User: The target is ribosomal silencing factor RsfS from Candidatus Stercoripulliclostridium.

Target sequence: MEALALTELIYKVLDDKQGGDIEVVELGQSEIADYFVIATGKNFNHVRALAEEVEDKLAAQGVLATRREGLREGRWVVIDYDNVIVHIFSADTREFYCLEKLWKSRNTKSASDSKSE

Starting nanobody, numbered sequentially like the target: QVQLVESGGGLVQPGGSLRLSCAASGFTISKYWVNWYRQVPGQGLEWVTSISPEGNTAYADSVKGRFTVSRDNPKSTVSLQMNSLKPEDTGVYYCMAVNLYRPGDEHWGQGTQVTVSS

Predicted starting complex, target first:
């Protein structure tokens, strides 16, 4: 599955599970990945639930993570799909690390945000 | 003996410059993103700047245009050039290196004092 299509699928899964402030970040010339998908959970249980839902839905389509870290603590979960890395934070942890500020953000939200502008 | 070590702090007059250094000891910083934070008297810890492994940078509005972060991966160091210093910049400056793939795999420096005063 192409990296952008994968980010769109992950975005939808997170959005359907009520993930907060979902951002798609295009890394450009990074050798780390092509995209980050970043979301916020309301509490540590919601962070874990978001991560598990992403893995479950993607596995149902034959897409398996190379690596998964941080699930137990539920403060910052990383799910590595090679070209796309998913970061699910609690709100205070997300603010502290400021991850998305380093790269140009690409928001994949749909039509409700309109687009004439 | 694996840690980050800050250096270069000191006392400087307003309008002066300092260059802080953050050196990795016992590990290679090249795969880590590095944040600088400061603890300003009377306030909590404030994010100052970040640099990615590839050299992409971001700055807090309060320091943009005055501070420049850079890295030298062969030397396992990150530097923070601070120009046009103001009394508001006084505080303890910490560098922190964090692994993008492993939450909790992070290294903190012990901090270096920067004092901007007449």

All structures and binding effects discussed here are predicted by computation, not measured in a laboratory.

Is the prediction a gain, a loss or no change from tryptophan in place of the binder's Ser50?

Expert: No change. Ser50, in CDR2, rests against the target's Leu102. Tryptophan keeps that contact, reaches the target's Lys101 and hydrogen-bonds to the backbone of its Cys98. In CDR3, the binder's Tyr101 gains a backbone hydrogen bond to target Arg67, and its Arg102 a salt bridge with Glu69. The contacts do not explain why these additions bring no benefit. The starting design remains the parent, the best design so far, on which the next candidate is built.

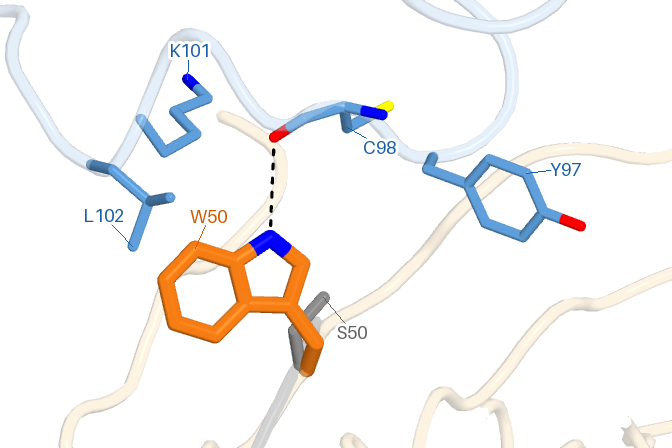
Tryptophan (orange) in place of Ser50 (gray), with target residues Tyr97, Cys98, Lys101 and Leu102 in blue. Dashes in these pictures mark polar contacts in a single prediction; the text counts only contacts that most of the models share.

User: Is the candidate with phenylalanine in place of Val98, in CDR3, predicted to be the better binder?

Expert: Yes, predicted better. Valine touches the target's Trp76 and Tyr97, while phenylalanine lies against Tyr97 and Leu99. A broad ring plausibly fills this hydrophobic patch more fully. The binder also gains a hydrogen bond from Asn35 to the backbone of target Tyr97, a contact from Leu100 to target Phe36, and a salt bridge from Arg102 to target Glu69. This candidate becomes the parent.

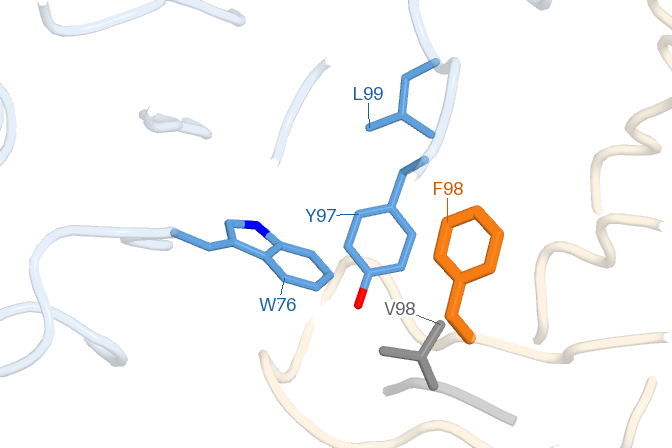
Phenylalanine in place of Val98, with target Trp76, Tyr97 and Leu99.

User: Rate the predicted effect of proline in place of Leu100, in the same loop: helps, hurts or neutral?

Expert: It hurts. Leucine nestles among the target's Phe36, Trp76, His87, Leu99 and Trp103, and its backbone hydrogen-bonds to His87. Proline retains only Phe36. Its short ring constrains the backbone and probably cannot reach far into this pocket. New contacts from the binder's Trp33 to target Trp103 and from Asn56 to target Arg106 do not compensate, so leucine stays.

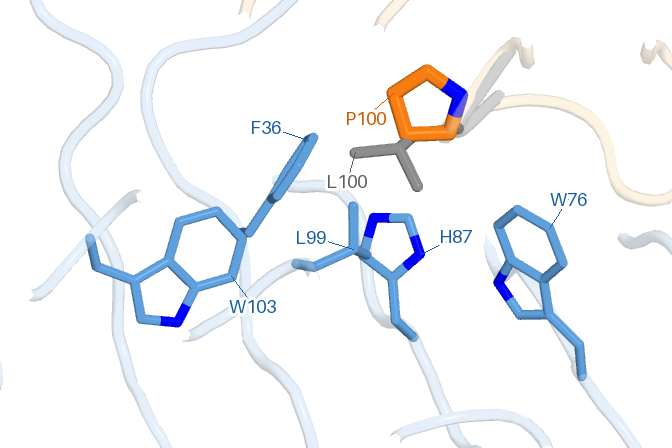
Proline in place of Leu100, with target Phe36, Trp76, His87, Leu99 and Trp103.

User: Pick the word for predicted binding with alanine in place of Pro103, also in CDR3: stronger or weaker?

Expert: Weaker. Proline sits against the target's Glu69, Trp76 and Val78. Alanine keeps Trp76 and makes a backbone hydrogen bond to Glu69, but loses Val78. The ring's nonpolar surface, and perhaps its stiffening of the loop, seem worth more than that bond. Proline is kept.

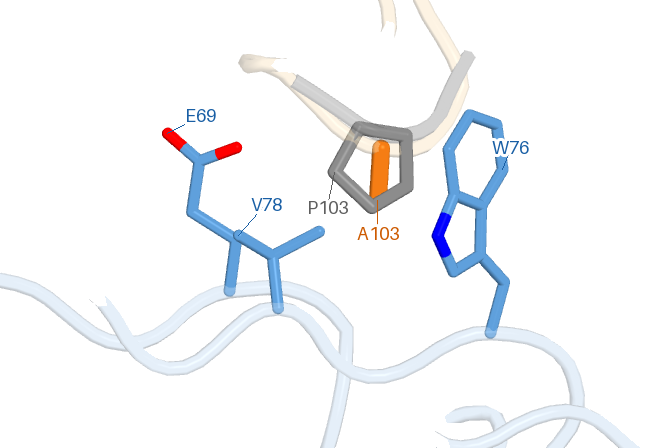
Alanine in place of Pro103, with target Glu69, Trp76 and Val78.

User: How is alanine in place of the neighbouring Gly104 expected to alter the way the binder recognises the target?

Expert: Predicted recognition is unchanged. Glycine only grazes the target's Trp76, and alanine makes no lasting contact, although the binder's Glu106 now leans on target Tyr97. The added methyl group seems to have little to do at this edge of the interface. The parent stays.

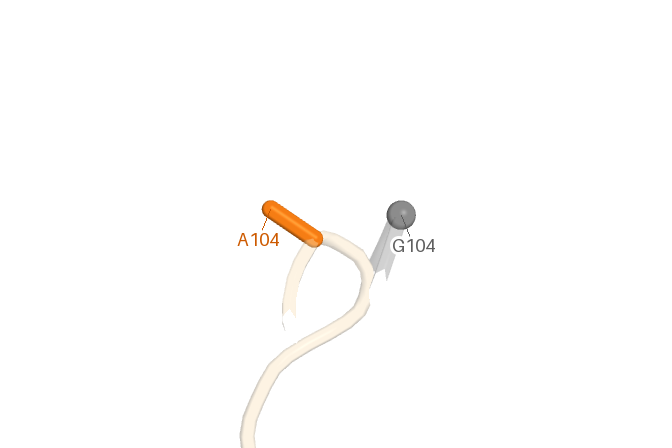
Alanine in place of Gly104, with no target residue near enough to be drawn.

User: Gain, loss or no change in predicted binding from arginine in place of the binder's Phe98?

Expert: A large loss. Phenylalanine lies against the target's Tyr97 and Leu99, whereas the arginine candidate cannot be placed reliably on the target, so its contacts are unknown. A likely cause is the cost of burying a charge in a hydrophobic patch. Phenylalanine is retained.

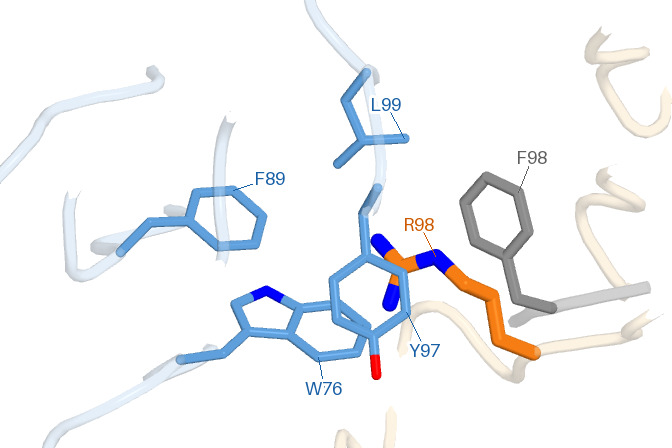
Arginine in place of Phe98, with target Trp76, Phe89, Tyr97 and Leu99.

User: With methionine in place of Phe98, is the candidate predicted to bind better?

Expert: No, predicted worse. Methionine holds the target's Tyr97 but not Leu99. The binder also loses the hydrogen bond from Asn35 to target Tyr97 and the contact from Tyr101 to target Phe36, while its Trp33, Glu54 and Asn56 pick up target Leu102, Ser30 and Arg106, respectively. Being hydrophobic appears insufficient here, and a flat, rigid ring may fit better than a flexible chain. The mutation is dropped.

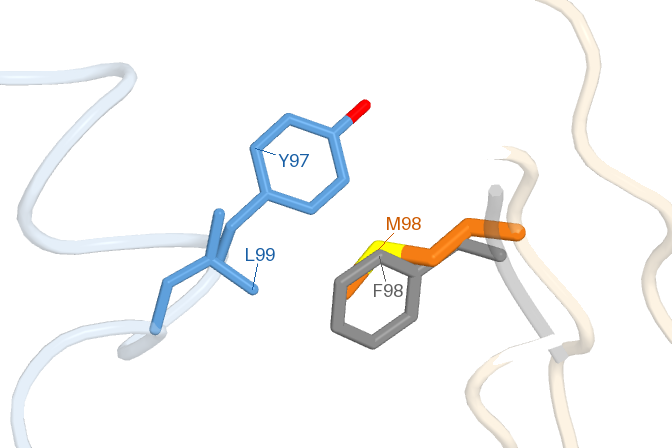
Methionine in place of Phe98, with target Tyr97 and Leu99.

User: Is phenylalanine in place of the binder's Leu100 expected to help, hurt or be neutral?

Expert: Neutral, by the prediction. The ring keeps all of leucine's contacts, including the backbone hydrogen bond to the target's His87, and extends to its Ile38 and Phe89. The pocket apparently has room for a larger hydrophobic group, but touching more residues brings no clear advantage. The parent keeps leucine.

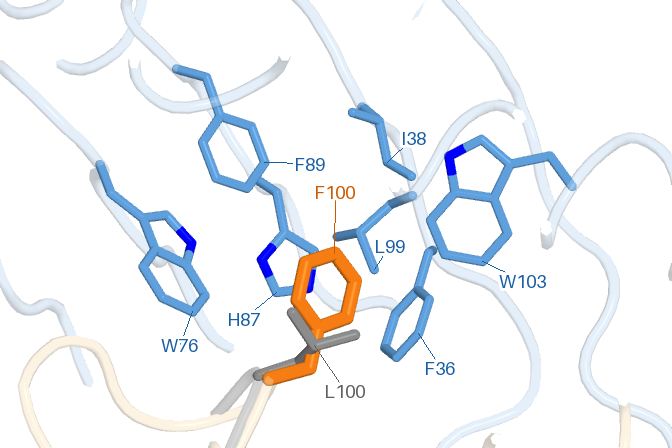
Phenylalanine in place of Leu100, with target Phe36, Ile38, Trp76, His87, Phe89, Leu99 and Trp103.

User: Stronger or weaker predicted binding with tryptophan in place of Asn35, in CDR1?

Expert: Much weaker. Asparagine's small amide hydrogen-bonds to the backbone of the target's Tyr97. With tryptophan, no trustworthy arrangement of the complex emerges. The bulky ring presumably forfeits that bond and crowds a place where the target's backbone comes close. Asn35 stays.

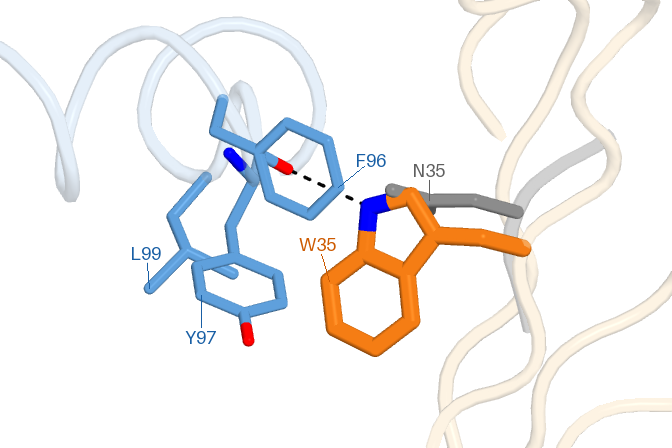
Tryptophan in place of Asn35, with target Phe96, Tyr97 and Leu99.

User: What does glycine in place of Ser52, in CDR2, do to predicted recognition?

Expert: Recognition improves greatly. Both residues merely brush the target's Leu102, so the direct contact does not explain it. Nearby, the binder's Trp33 gains target Ile32 and Leu99, and its Glu54 hydrogen-bonds to target Ser30. In CDR3, Leu100 lets go of target Leu99, and Tyr101 of target Ile32 and Phe36. Removing the side chain may give Trp33 room or let CDR2 settle differently. This candidate is the new parent, carrying Gly52 and Phe98.

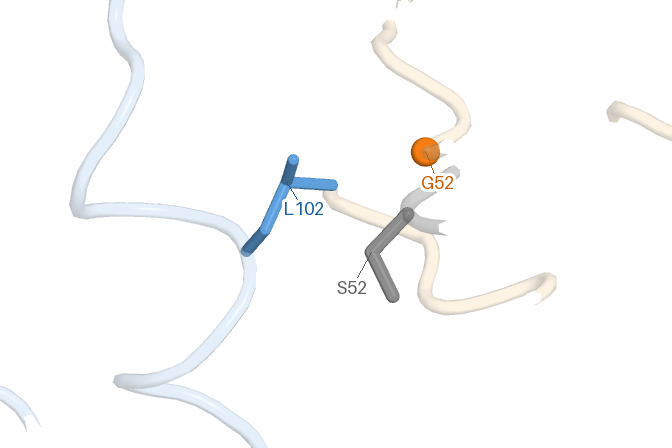
Glycine in place of Ser52, with target Leu102.

User: Does the prediction show a gain, a loss or no change from aspartate in place of the binder's Pro103?

Expert: A large loss. Proline covers the target's Glu69, Trp76 and Val78, but the aspartate candidate has no dependable binding position. It would plausibly put a negative charge beside Glu69 and against nonpolar side chains, as well as removing the ring that alanine also lacked. Proline stays.

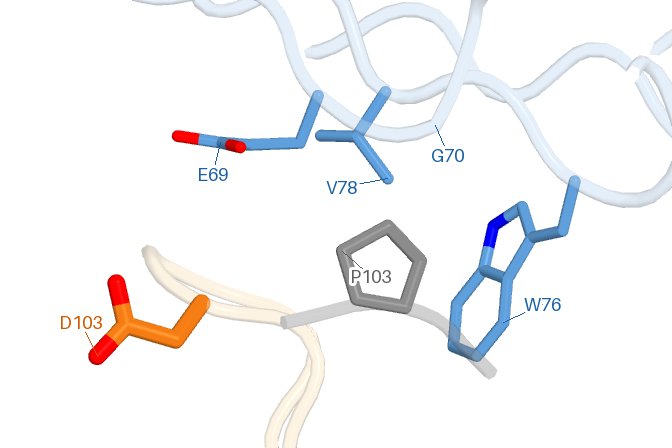
Aspartate in place of Pro103, laid onto the parent's pose, with target Glu69, Gly70, Trp76 and Val78.

User: Is lysine in place of Ile51, in CDR2, predicted to make a better binder?

Expert: No, predicted worse. Either residue has only a glancing contact with the target's Leu102. The binder's Tyr101 gains target Ile85, while its Phe98 loses target Leu99. Isoleucine here usually faces into a nanobody's own core, so lysine may unsettle the support beneath CDR2. The parent is unchanged.

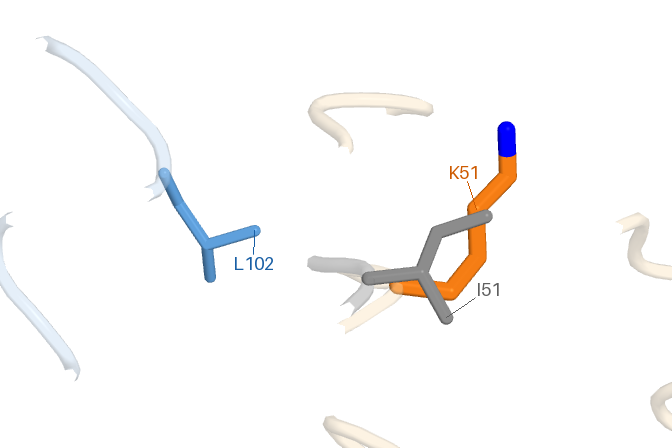
Lysine in place of Ile51, with target Leu102.

User: How does lysine in place of the binder's Phe98 rate in the prediction: helps, hurts or neutral?

Expert: It hurts badly. In this parent, phenylalanine touches the target's Trp76, Tyr97 and Leu99. Lysine keeps Trp76 and Tyr97, even hydrogen-bonding to the latter, but loses Leu99. The binder's Trp33 shifts from target Ile32 to Trp76, Tyr97 and Leu102, while its Met96 loses target Phe96 and its Leu100 loses target Trp76. As with arginine, a positive charge seems ill suited to this patch, and the mutation is discarded.

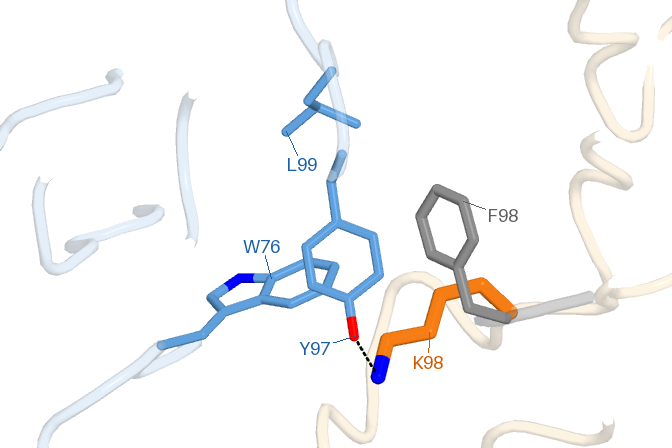
Lysine in place of Phe98, with target Trp76, Tyr97 and Leu99.

User: Which word fits predicted binding with isoleucine in place of Gly55, in CDR2: stronger or weaker?

Expert: Weaker. Glycine skims the target's Lys109, and isoleucine finds no consistent partner. The binder's Trp33 and Phe98 both lose target Leu99, although its Leu100 gains that residue and its Tyr101 gains target Arg67 and Ile85. Glycine can adopt turn shapes that a branched residue resists, so the loop may be strained. Gly55 is kept.

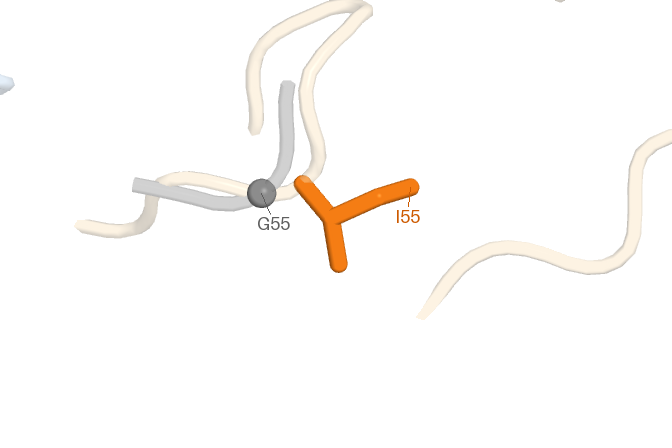
Isoleucine in place of Gly55, with no target residue near enough to be drawn.

User: Now that the parent has Gly52, how does proline in place of Leu100 alter predicted recognition?

Expert: Recognition worsens sharply. Leucine here contacts the target's Phe36, Trp76 and His87, with a backbone hydrogen bond to Arg67. Proline makes only faint contact with Trp76, Val78, His87 and Leu99. The binder's Trp33 and Glu54 leave target Ile32, the former for Leu102 and Trp103 and the latter for a salt bridge with Arg106, and its Met96 loses target Phe96. In both parents, proline seems to leave the pocket underfilled. Leucine stays.

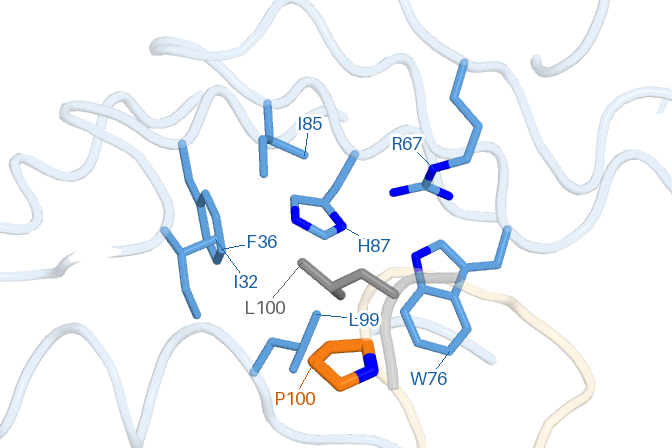
Proline in place of Leu100, with target Phe36, Arg67, Trp76, His87 and Leu99 among the residues drawn.

User: And isoleucine in place of Leu100: a predicted gain, loss or no change?

Expert: A gain. Isoleucine keeps the target's Phe36, Trp76 and His87 and adds Leu99, while the binder's Tyr101 picks up target Ile85. The backbone hydrogen bond to target Arg67 disappears, so it seems dispensable. Since isoleucine matches leucine in size and the larger phenylalanine was neutral in an earlier parent, shape probably matters more than bulk. This candidate becomes the parent.

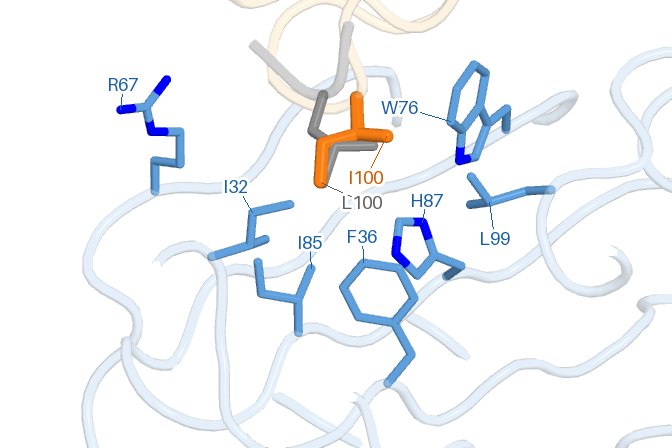
Isoleucine in place of Leu100, with target Phe36, Arg67, Trp76, Ile85, His87 and Leu99 among the residues drawn.

User: Is the candidate with tyrosine in place of Phe98 expected to be the better binder?

Expert: No, predicted comparable. Tyrosine keeps the target's Trp76 and Tyr97, though not Leu99. Methionine and lysine also lacked that contact and did worse, which suggests that the aromatic ring matters more than reaching Leu99. The hydroxyl adds no evident benefit, so phenylalanine stays.

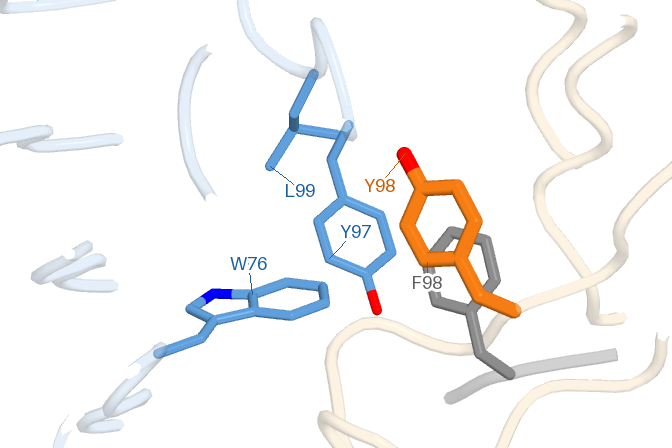
Tyrosine in place of Phe98, with target Trp76, Tyr97 and Leu99.

User: Rate arginine in place of Tyr101, in CDR3: is it predicted to help, hurt or be neutral?

Expert: It hurts. Tyrosine lies against the target's Arg67 and Ile85. Arginine keeps Ile85, forms a salt bridge with target Asp80 and hydrogen-bonds to the backbone of Ile32, and the binder's Trp33 gains target Leu102 and Trp103. However, the binder's Ile100 loses target Trp76, and its Arg102 ends up near the like-charged target Arg67. That repulsion and the lost packing may outweigh the new bonds. Tyrosine is retained.

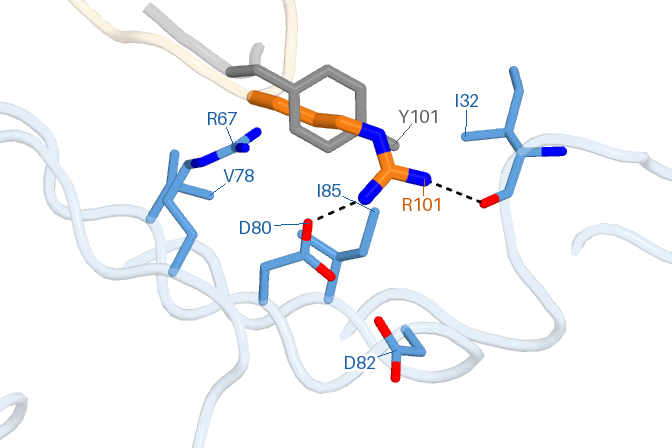
Arginine in place of Tyr101, with target Ile32, Arg67, Asp80 and Ile85 among the residues drawn.

User: Which design comes out best overall, and what does this target want from a binder?

Expert: The best carries glycine in place of Ser52, phenylalanine in place of Val98 and isoleucine in place of Leu100. It is predicted to bind far better than the starting design, with a confidently modelled interface.

Final sequence: QVQLVESGGGLVQPGGSLRLSCAASGFTISKYWVNWYRQVPGQGLEWVTSIGPEGNTAYADSVKGRFTVSRDNPKSTVSLQMNSLKPEDTGVYYCMAFNIYRPGDEHWGQGTQVTVSS

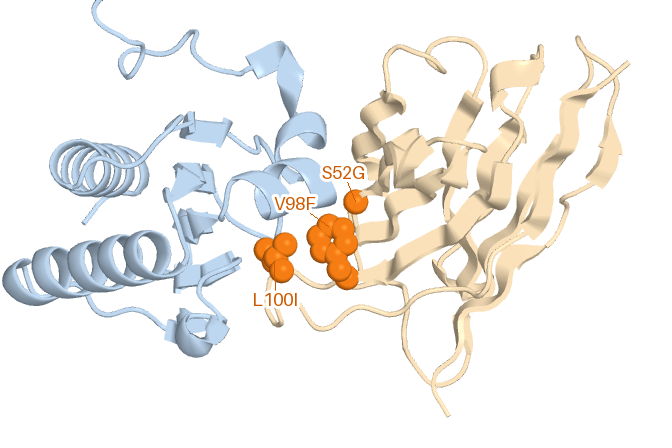
The whole final complex, with the target in pale blue, the binder in pale orange and the side chains that differ from the start as orange spheres.

The predictions favor a CDR3 that fits hydrophobic side chains to the target's strands and adjacent helix. Binder position 98 does best with an aromatic ring against target Trp76 and Tyr97. Position 100 suits a substantial hydrophobic residue, with isoleucine the best tried, among target Phe36, Trp76, His87 and Leu99. Tyrosine at 101 is preferred against target Arg67 and Ile85, and proline at 103 against Glu69, Trp76 and Val78.

Outside that loop, they favor the small, polar Asn35 bonded to the backbone of target Tyr97, isoleucine at 51, and glycine at 52 and 55. In that arrangement, the binder's Trp33 meets target Ile32 and Leu99, and its Glu54 bonds to target Ser30 and Glu31. Framework residues also line the interface, though no mutation tests them: Tyr37 and Trp108 against target Phe96, and Trp47 against target Cys98 and Lys101.

The predictions argue against positive charge at binder positions 51, 98 and 101, aspartate or alanine at 103, methionine at 98, proline at 100, and bulky replacements at 35 or 55. Extra contacts alone, as with tryptophan at 50 or phenylalanine at 100, bring no predicted gain.